Mutating a minibinder against ribosomal protein uS15

The binder covers a mostly helical surface of uS15, a protein of the bacterial small ribosomal subunit. Nonpolar side chains line the middle of this surface, with charged and polar groups around its edge.

Target sequence: MNKDDIIKEFQIHDTDTGSTAVQIALLTARIRHLTEHLKNHPKDFHSRRGLMKMVGRRRKMLKYLMKKDPELYKQLLEKLSLRK

Starting binder, 67 residues: SREEMLEIAKEIAKASEEEQERLLKEYKKAGYPKNFVYFIIVLAITKFNLSEEQQERLAKRADEVLN

This is the structural model for those sequences.
Amino acid sequence: MNKDDIIKEFQIHDTDTGSTAVQIALLTARIRHLTEHLKNHPKDFHSRRGLMKMVGRRRKMLKYLMKKDPELYKQLLEKLSLRK
Amino acid sequence: SREEMLEIAKEIAKASEEEQERLLKEYKKAGYPKNFVYFIIVLAITKFNLSEEQQERLAKRADEVLN
Repeated sequence: MNKDDIIKEFQIHDTDTGSTAVQIALLTARIRHLTEHLKNHPKDFHSRRGLMKMVGRRRKMLKYLMKKDPELYKQLLEKLSLRK
Repeated sequence: SREEMLEIAKEIAKASEEEQERLLKEYKKAGYPKNFVYFIIVLAITKFNLSEEQQERLAKRADEVLN
């Protein structure tokens, strides 16, 4: 892997926004896992409420990231295969 | 370089927790940007079927190494 190209691409990003991107990734993985769980356990109302809370929290973090670092927001959507 | 990032993320995701810490420290010591390492963690968490517990520990360890 070309280290100079990696430095050029990532040097401009704030590490604070990088940590936020990791938090969004954690929520995305939990949302996907819980969504699959609920397909097999439709009466698990506590987990469904938790899913809705996680979706809302992820949306708030994504809005924050879009304001603070639009290029990182675009890269995150692409890498996580999230809808615009 | 998306394919290259996925290969690195796969290696980290499949590694033991001890090896994960070693790899993260190696990338930091080698001078890779912190946000590159964060994006590798993003891919490892989301693409390689780690348990919730493994995901949380990996994310926490990345913050400890990079901060």

All structures and binding effects described here come from computation rather than experiment. Each trial mutates the best design so far and is compared with it.

1. I8A, I45Y and T46D are made together. In the binder's third helix, Ile45 rests on target Ala25 and Leu26, and Thr46 on target Ala25 and Leu80. Ile8, in the first helix, grazes target Met1. The combination is predicted to be deleterious and is dropped. No reliable pose emerges, perhaps because a bulky ring and a charge suit this nonpolar patch poorly.

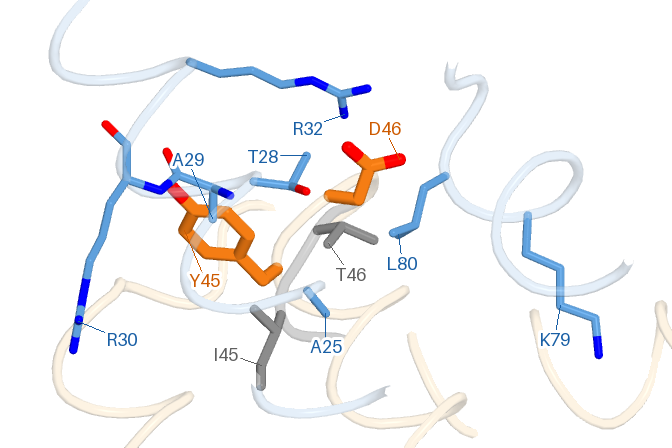
I45Y and T46D, laid onto the earlier pose near target Ala25, Ala29 and Leu80, with old side chains gray, new ones orange and target residues blue. Only one of the repeated predictions is pictured each time, with dashes for its possible hydrogen bonds; the text goes by what most predictions agree on, which may be fewer bonds.

2. F39M replaces a third-helix ring lying against target Phe10, Leu72, Gln75, Leu76 and Lys79. Predicted affinity is much higher, making this the best design so far. Methionine keeps all those partners except Phe10, and its flexible chain probably fits among them more easily. Elsewhere, some contacts are lost and others form, including a hydrogen bond from binder Asp63 to target Ser19.

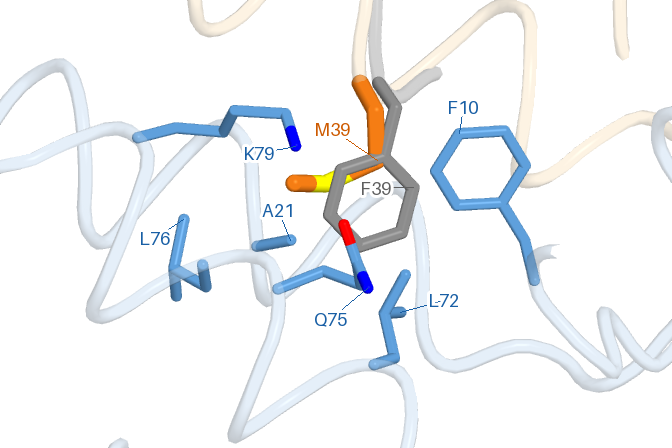
F39M among target Phe10, Leu72, Gln75, Leu76 and Lys79.

3. P33A changes a loop residue sitting on target Ile6 and Ile7. With it come L43G and K47E in the third helix, where Leu43 meets target Lys79 and Lys47 brushes target Lys79 and Ser81. The set is computed to be highly unfavorable and is discarded. Ala33 and Glu47 make no lasting contact, and Gly43 hardly reaches target Lys79. Lost packing and a floppier backbone may both contribute.

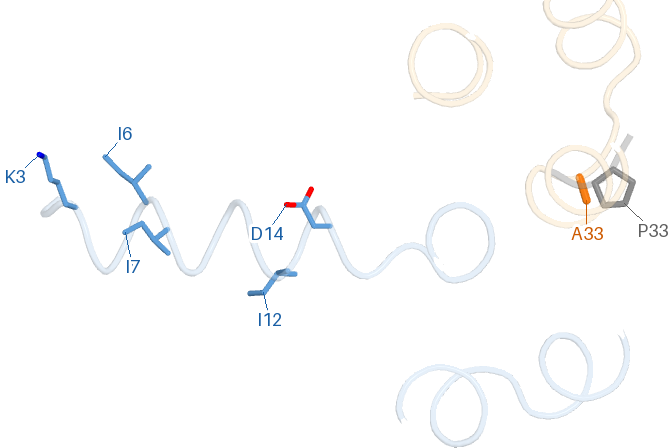
P33A near target Lys3, Ile6 and Ile7.

4. L23I, Y38F and T46I are combined. Leu23, in the second helix, has no steady target partner. In the third, Tyr38 covers target Gly18, Ser19 and Val22, and Thr46 meets target Ala25 and Leu80. The variant is predicted to bind more tightly, and all three mutations carry forward. Ile46 additionally reaches target Thr28 and Ala29, Phe38 gives up target Ser19, Ile23 stays out of contact, and binder Asn67 gains a hydrogen bond to target Ser19. Broader nonpolar packing by Ile46 is a plausible cause, though it is not tested alone.

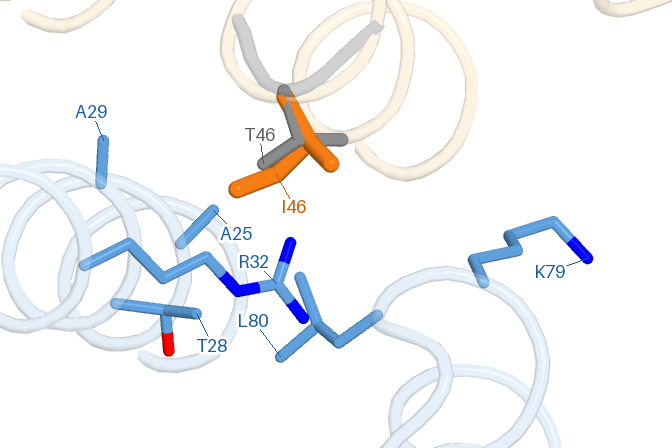
T46I with target Ala25, Thr28, Ala29 and Leu80.

5. Y32F removes the hydroxyl from a loop tyrosine lying against target Lys3 and Ile6. This is predicted to be very harmful, so tyrosine stays. Phenylalanine touches the same residues, while a salt bridge between binder Lys34 and target Asp16 disappears. The ring's own contacts do not explain the penalty.

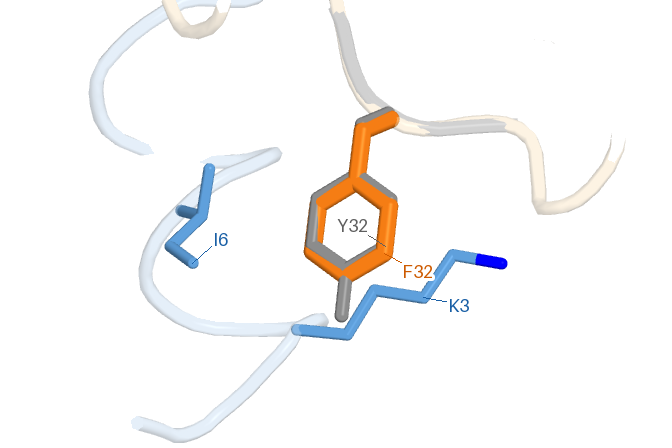
Y32F beside target Lys3 and Ile6.

6. L43F puts a ring in place of the third-helix leucine that leans on target Lys79. Predicted affinity is much lower, and leucine is retained. Phe43 still meets that lysine, but the bridge from binder Lys34 to target Asp16 is again lost. The larger side chain may shift how the helix sits.

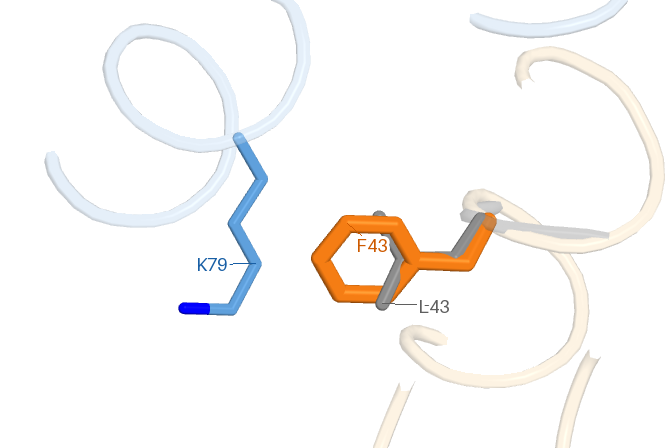
L43F beside target Lys79.

7. R2E reverses the charge of a first-helix residue with no steady target contact. The mutation is predicted to be neutral and is not kept. Glu2 forms a salt bridge with target Lys79, and binder Glu52 and Gln55 gain hydrogen bonds to target Arg30. Such polar pairings may only repay the cost of displacing water.

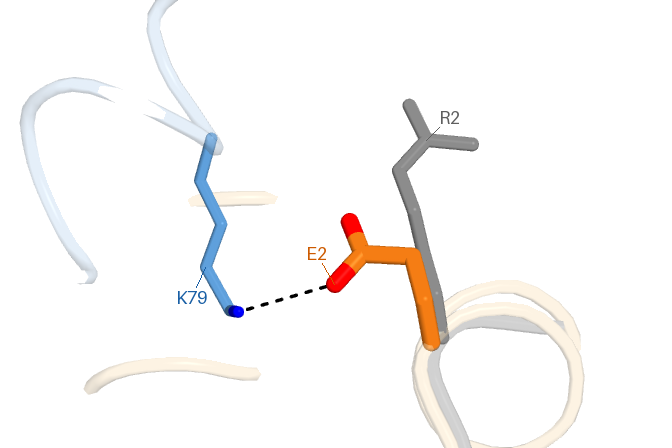
R2E and target Lys79.

8. E4K, M39Y and I45F alter the first and third helices. Glu4 touches target Met1 and hydrogen-bonds to its backbone, Met39 contacts target Leu72, Leu76 and Lys79, and Ile45 covers target Ala25 and Leu26. Together they are predicted to be strongly deleterious and are rejected. The binder cannot be placed with confidence. Two new rings could crowd the interface, but no single mutation can be blamed.

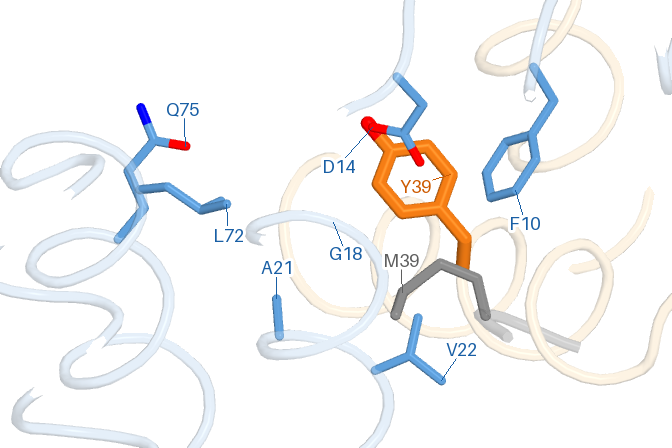
M39Y with target Phe10, Ala21, Leu72 and Gln75.

9. G31W puts tryptophan at a loop glycine that skims target Lys3 and Ile7. The variant is predicted to bind far more weakly and is set aside. Despite its size, Trp31 only grazes target Lys3, and binder Lys34 loses its bridge to target Asp16. The loop may depend on backbone angles that glycine adopts most easily.

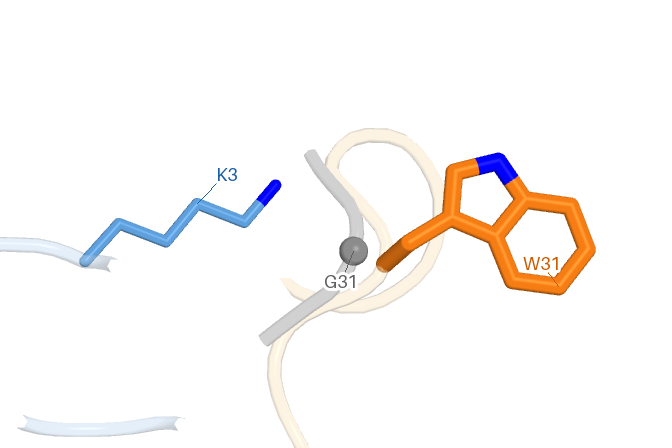
G31W near target Lys3.

10. R2E and E4K, in the first helix, are joined by S51T in a loop. Of the original residues, only Glu4 engages the target, at its Met1. The set is predicted to be harmless, but offers no gain and is not adopted. Glu2 again pairs with target Lys79, Lys4 lacks the hydrogen bond to target Met1, and Thr51 finds no partner. That bond seems dispensable here, which casts suspicion on the rings in trial 8.

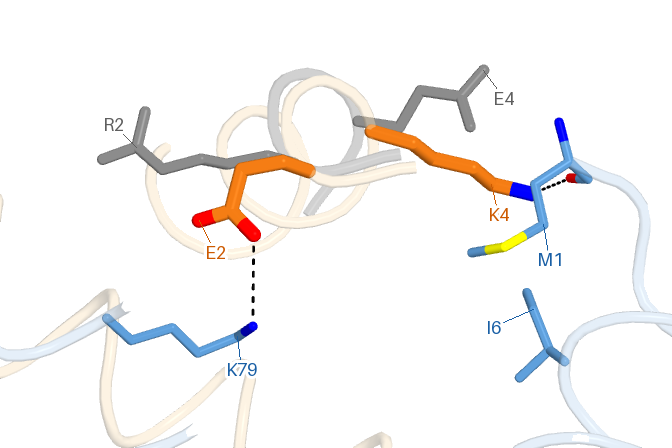
E4K and R2E with target Met1, Ile6 and Lys79.

11. F38I exchanges the third-helix ring over target Gly18 and Val22 for a branched chain. It is computed to be very unfavorable, so phenylalanine remains. Ile38 keeps both partners, but contacts rearrange around it: binder Lys34, Asn35 and Val42 lose their links to target Asp16, Gly18 and Ala21, respectively. A flat ring, as in tyrosine or phenylalanine, probably lies better over the target's glycine.

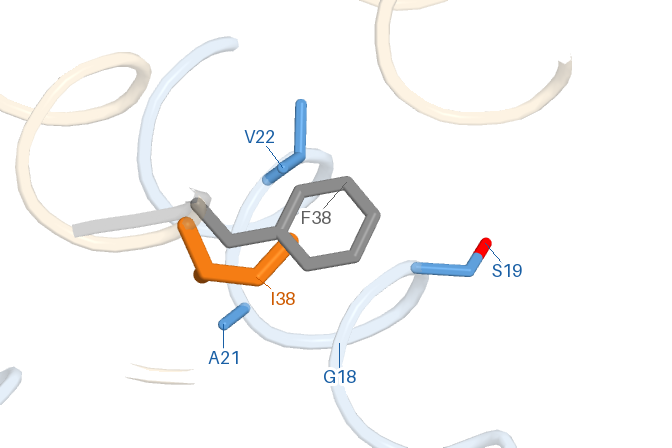
F38I with target Gly18, Ser19, Ala21 and Val22.

12. A30D adds a charge in the second helix, where the backbone of Ala30 hydrogen-bonds to target Lys3. Predicted affinity is about the same, and alanine stays. Asp30 makes the same bond, which presumably depends little on the side chain.

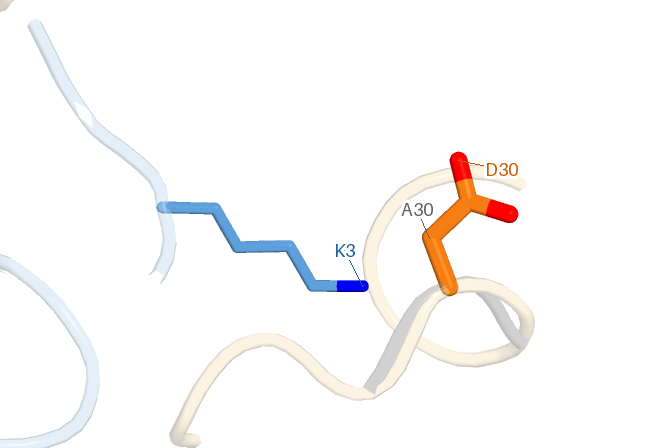
A30D beside target Lys3.

13. D63L replaces a fourth-helix aspartate that hydrogen-bonds to target Ser19. The mutation is predicted to be highly deleterious and is dropped. Leucine touches the serine but its side chain cannot hydrogen-bond, and binder Asn67 loses its bond there too. A nonpolar group may be covering a hydroxyl that needs a polar partner or water.

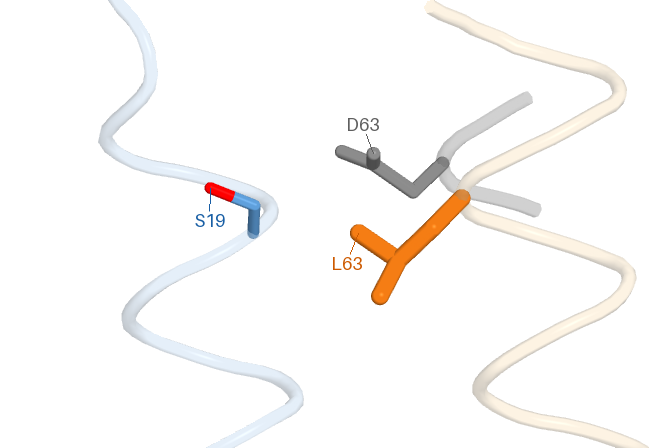
D63L beside target Ser19.

14. A59L enlarges a fourth-helix alanine that rests against target Leu26. Binding is predicted to be much weaker, so alanine is kept. There is no dependable pose to inspect, but the helices likely approach too closely here to admit leucine.

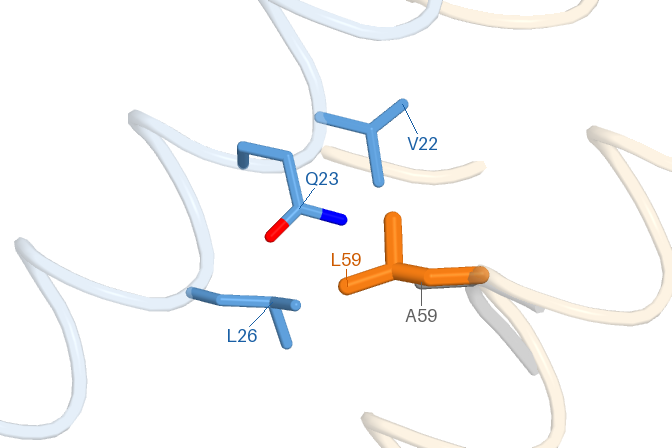
A59L, laid onto the earlier pose, with target Val22, Gln23 and Leu26.

15. E7K, N49D and D63N come together. First-helix Glu7 and loop residue Asn49 have no regular target partners, while Asp63 bonds to target Ser19. The result is predicted to be neutral, leaving the best design so far unchanged. Lys7 and Asp49 stay out of contact, and Asn63 only brushes the serine. This suggests that the penalty in trial 13 owes more to adding leucine than to losing aspartate's bond.

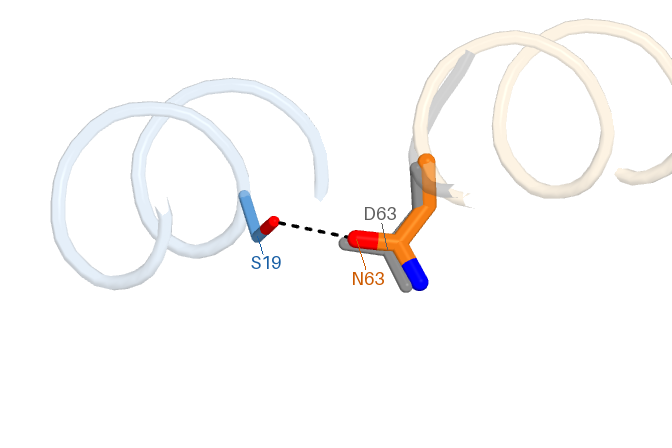
D63N beside target Ser19.

16. M39F, I45T and Q55K change the third and fourth helices. Met39 lies against target Leu72, Leu76 and Lys79, Ile45 against target Ala25 and Leu26, and Gln55 lightly against target Leu26 and Ala29. The trio is predicted to be very harmful and is discarded. No trustworthy pose results. Undoing the methionine of trial 2 probably contributes, and the smaller, more polar Thr45 may add to the loss.

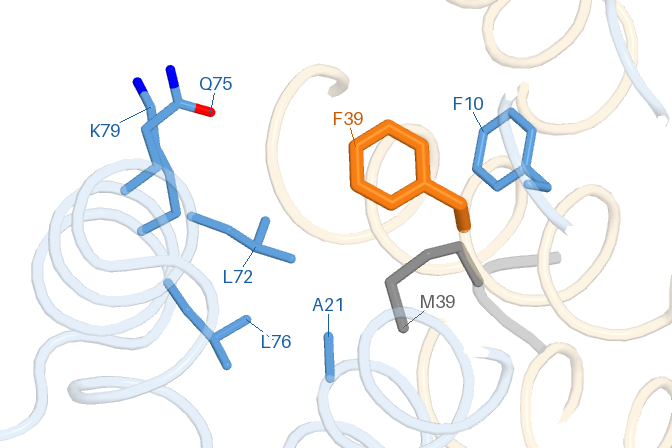
M39F among target Phe10, Leu72, Leu76 and Lys79.

17. E52D shortens a fourth-helix glutamate that just reaches target Arg30. Predicted affinity hardly changes, and the mutation is not retained. Asp52 lies against that arginine, forming a salt bridge and a backbone hydrogen bond, while binder Arg2 pairs with target Glu78. As in trial 7, competition with water may cancel the benefit.

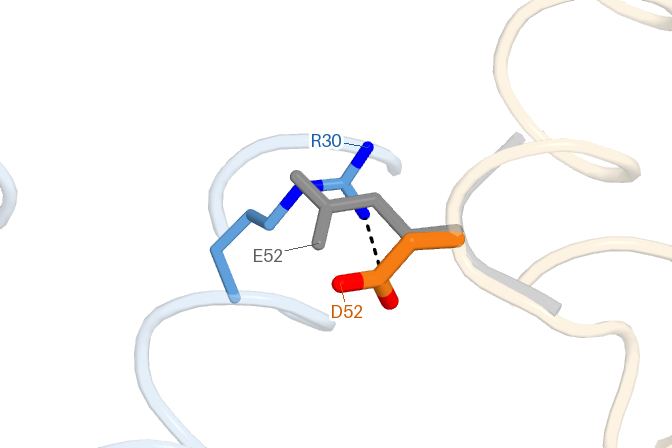
E52D beside target Arg30.

The best design overall comes from trial 4. It carries L23I, Y38F, F39M and T46I, and is predicted to bind much more tightly than the starting binder, in a confidently modelled pose.

Final sequence: SREEMLEIAKEIAKASEEEQERILKEYKKAGYPKNFVFMIIVLAIIKFNLSEEQQERLAKRADEVLN

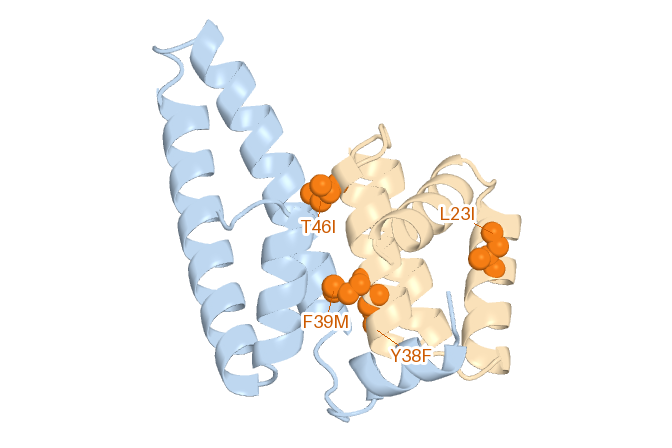
The final complex, with the target pale blue, the binder pale orange and the L23I, Y38F, F39M and T46I side chains as orange spheres.

Against this target, the predictions favor a binder whose third helix presents closely fitted nonpolar side chains. The clearest preferences are flexible methionine at 39, against target Leu72 and Leu76, a ring at 38, over target Gly18 and Val22, and leucine over phenylalanine at 43. Binder Ile41, Val42, Ile45 and Ile46 cover the target helix from Val22 to Ala29, although the first two are never varied and the last two only alongside other mutations. Around this core, the predictions favor keeping the binder's Gly31, Tyr32 and probably Pro33, a small residue at 59 and a polar one at 63.

They disfavor extra bulk at binder positions 31, 43 and 59 and leucine at 63, and every combination that replaces Ile45 fares poorly. The bridge from binder Lys34 to target Asp16 may be worth preserving, since several variants with much lower predicted affinity lack it. Adding salt bridges from binder position 2 or 52 to target Lys79 or Arg30 brings no computed gain by itself.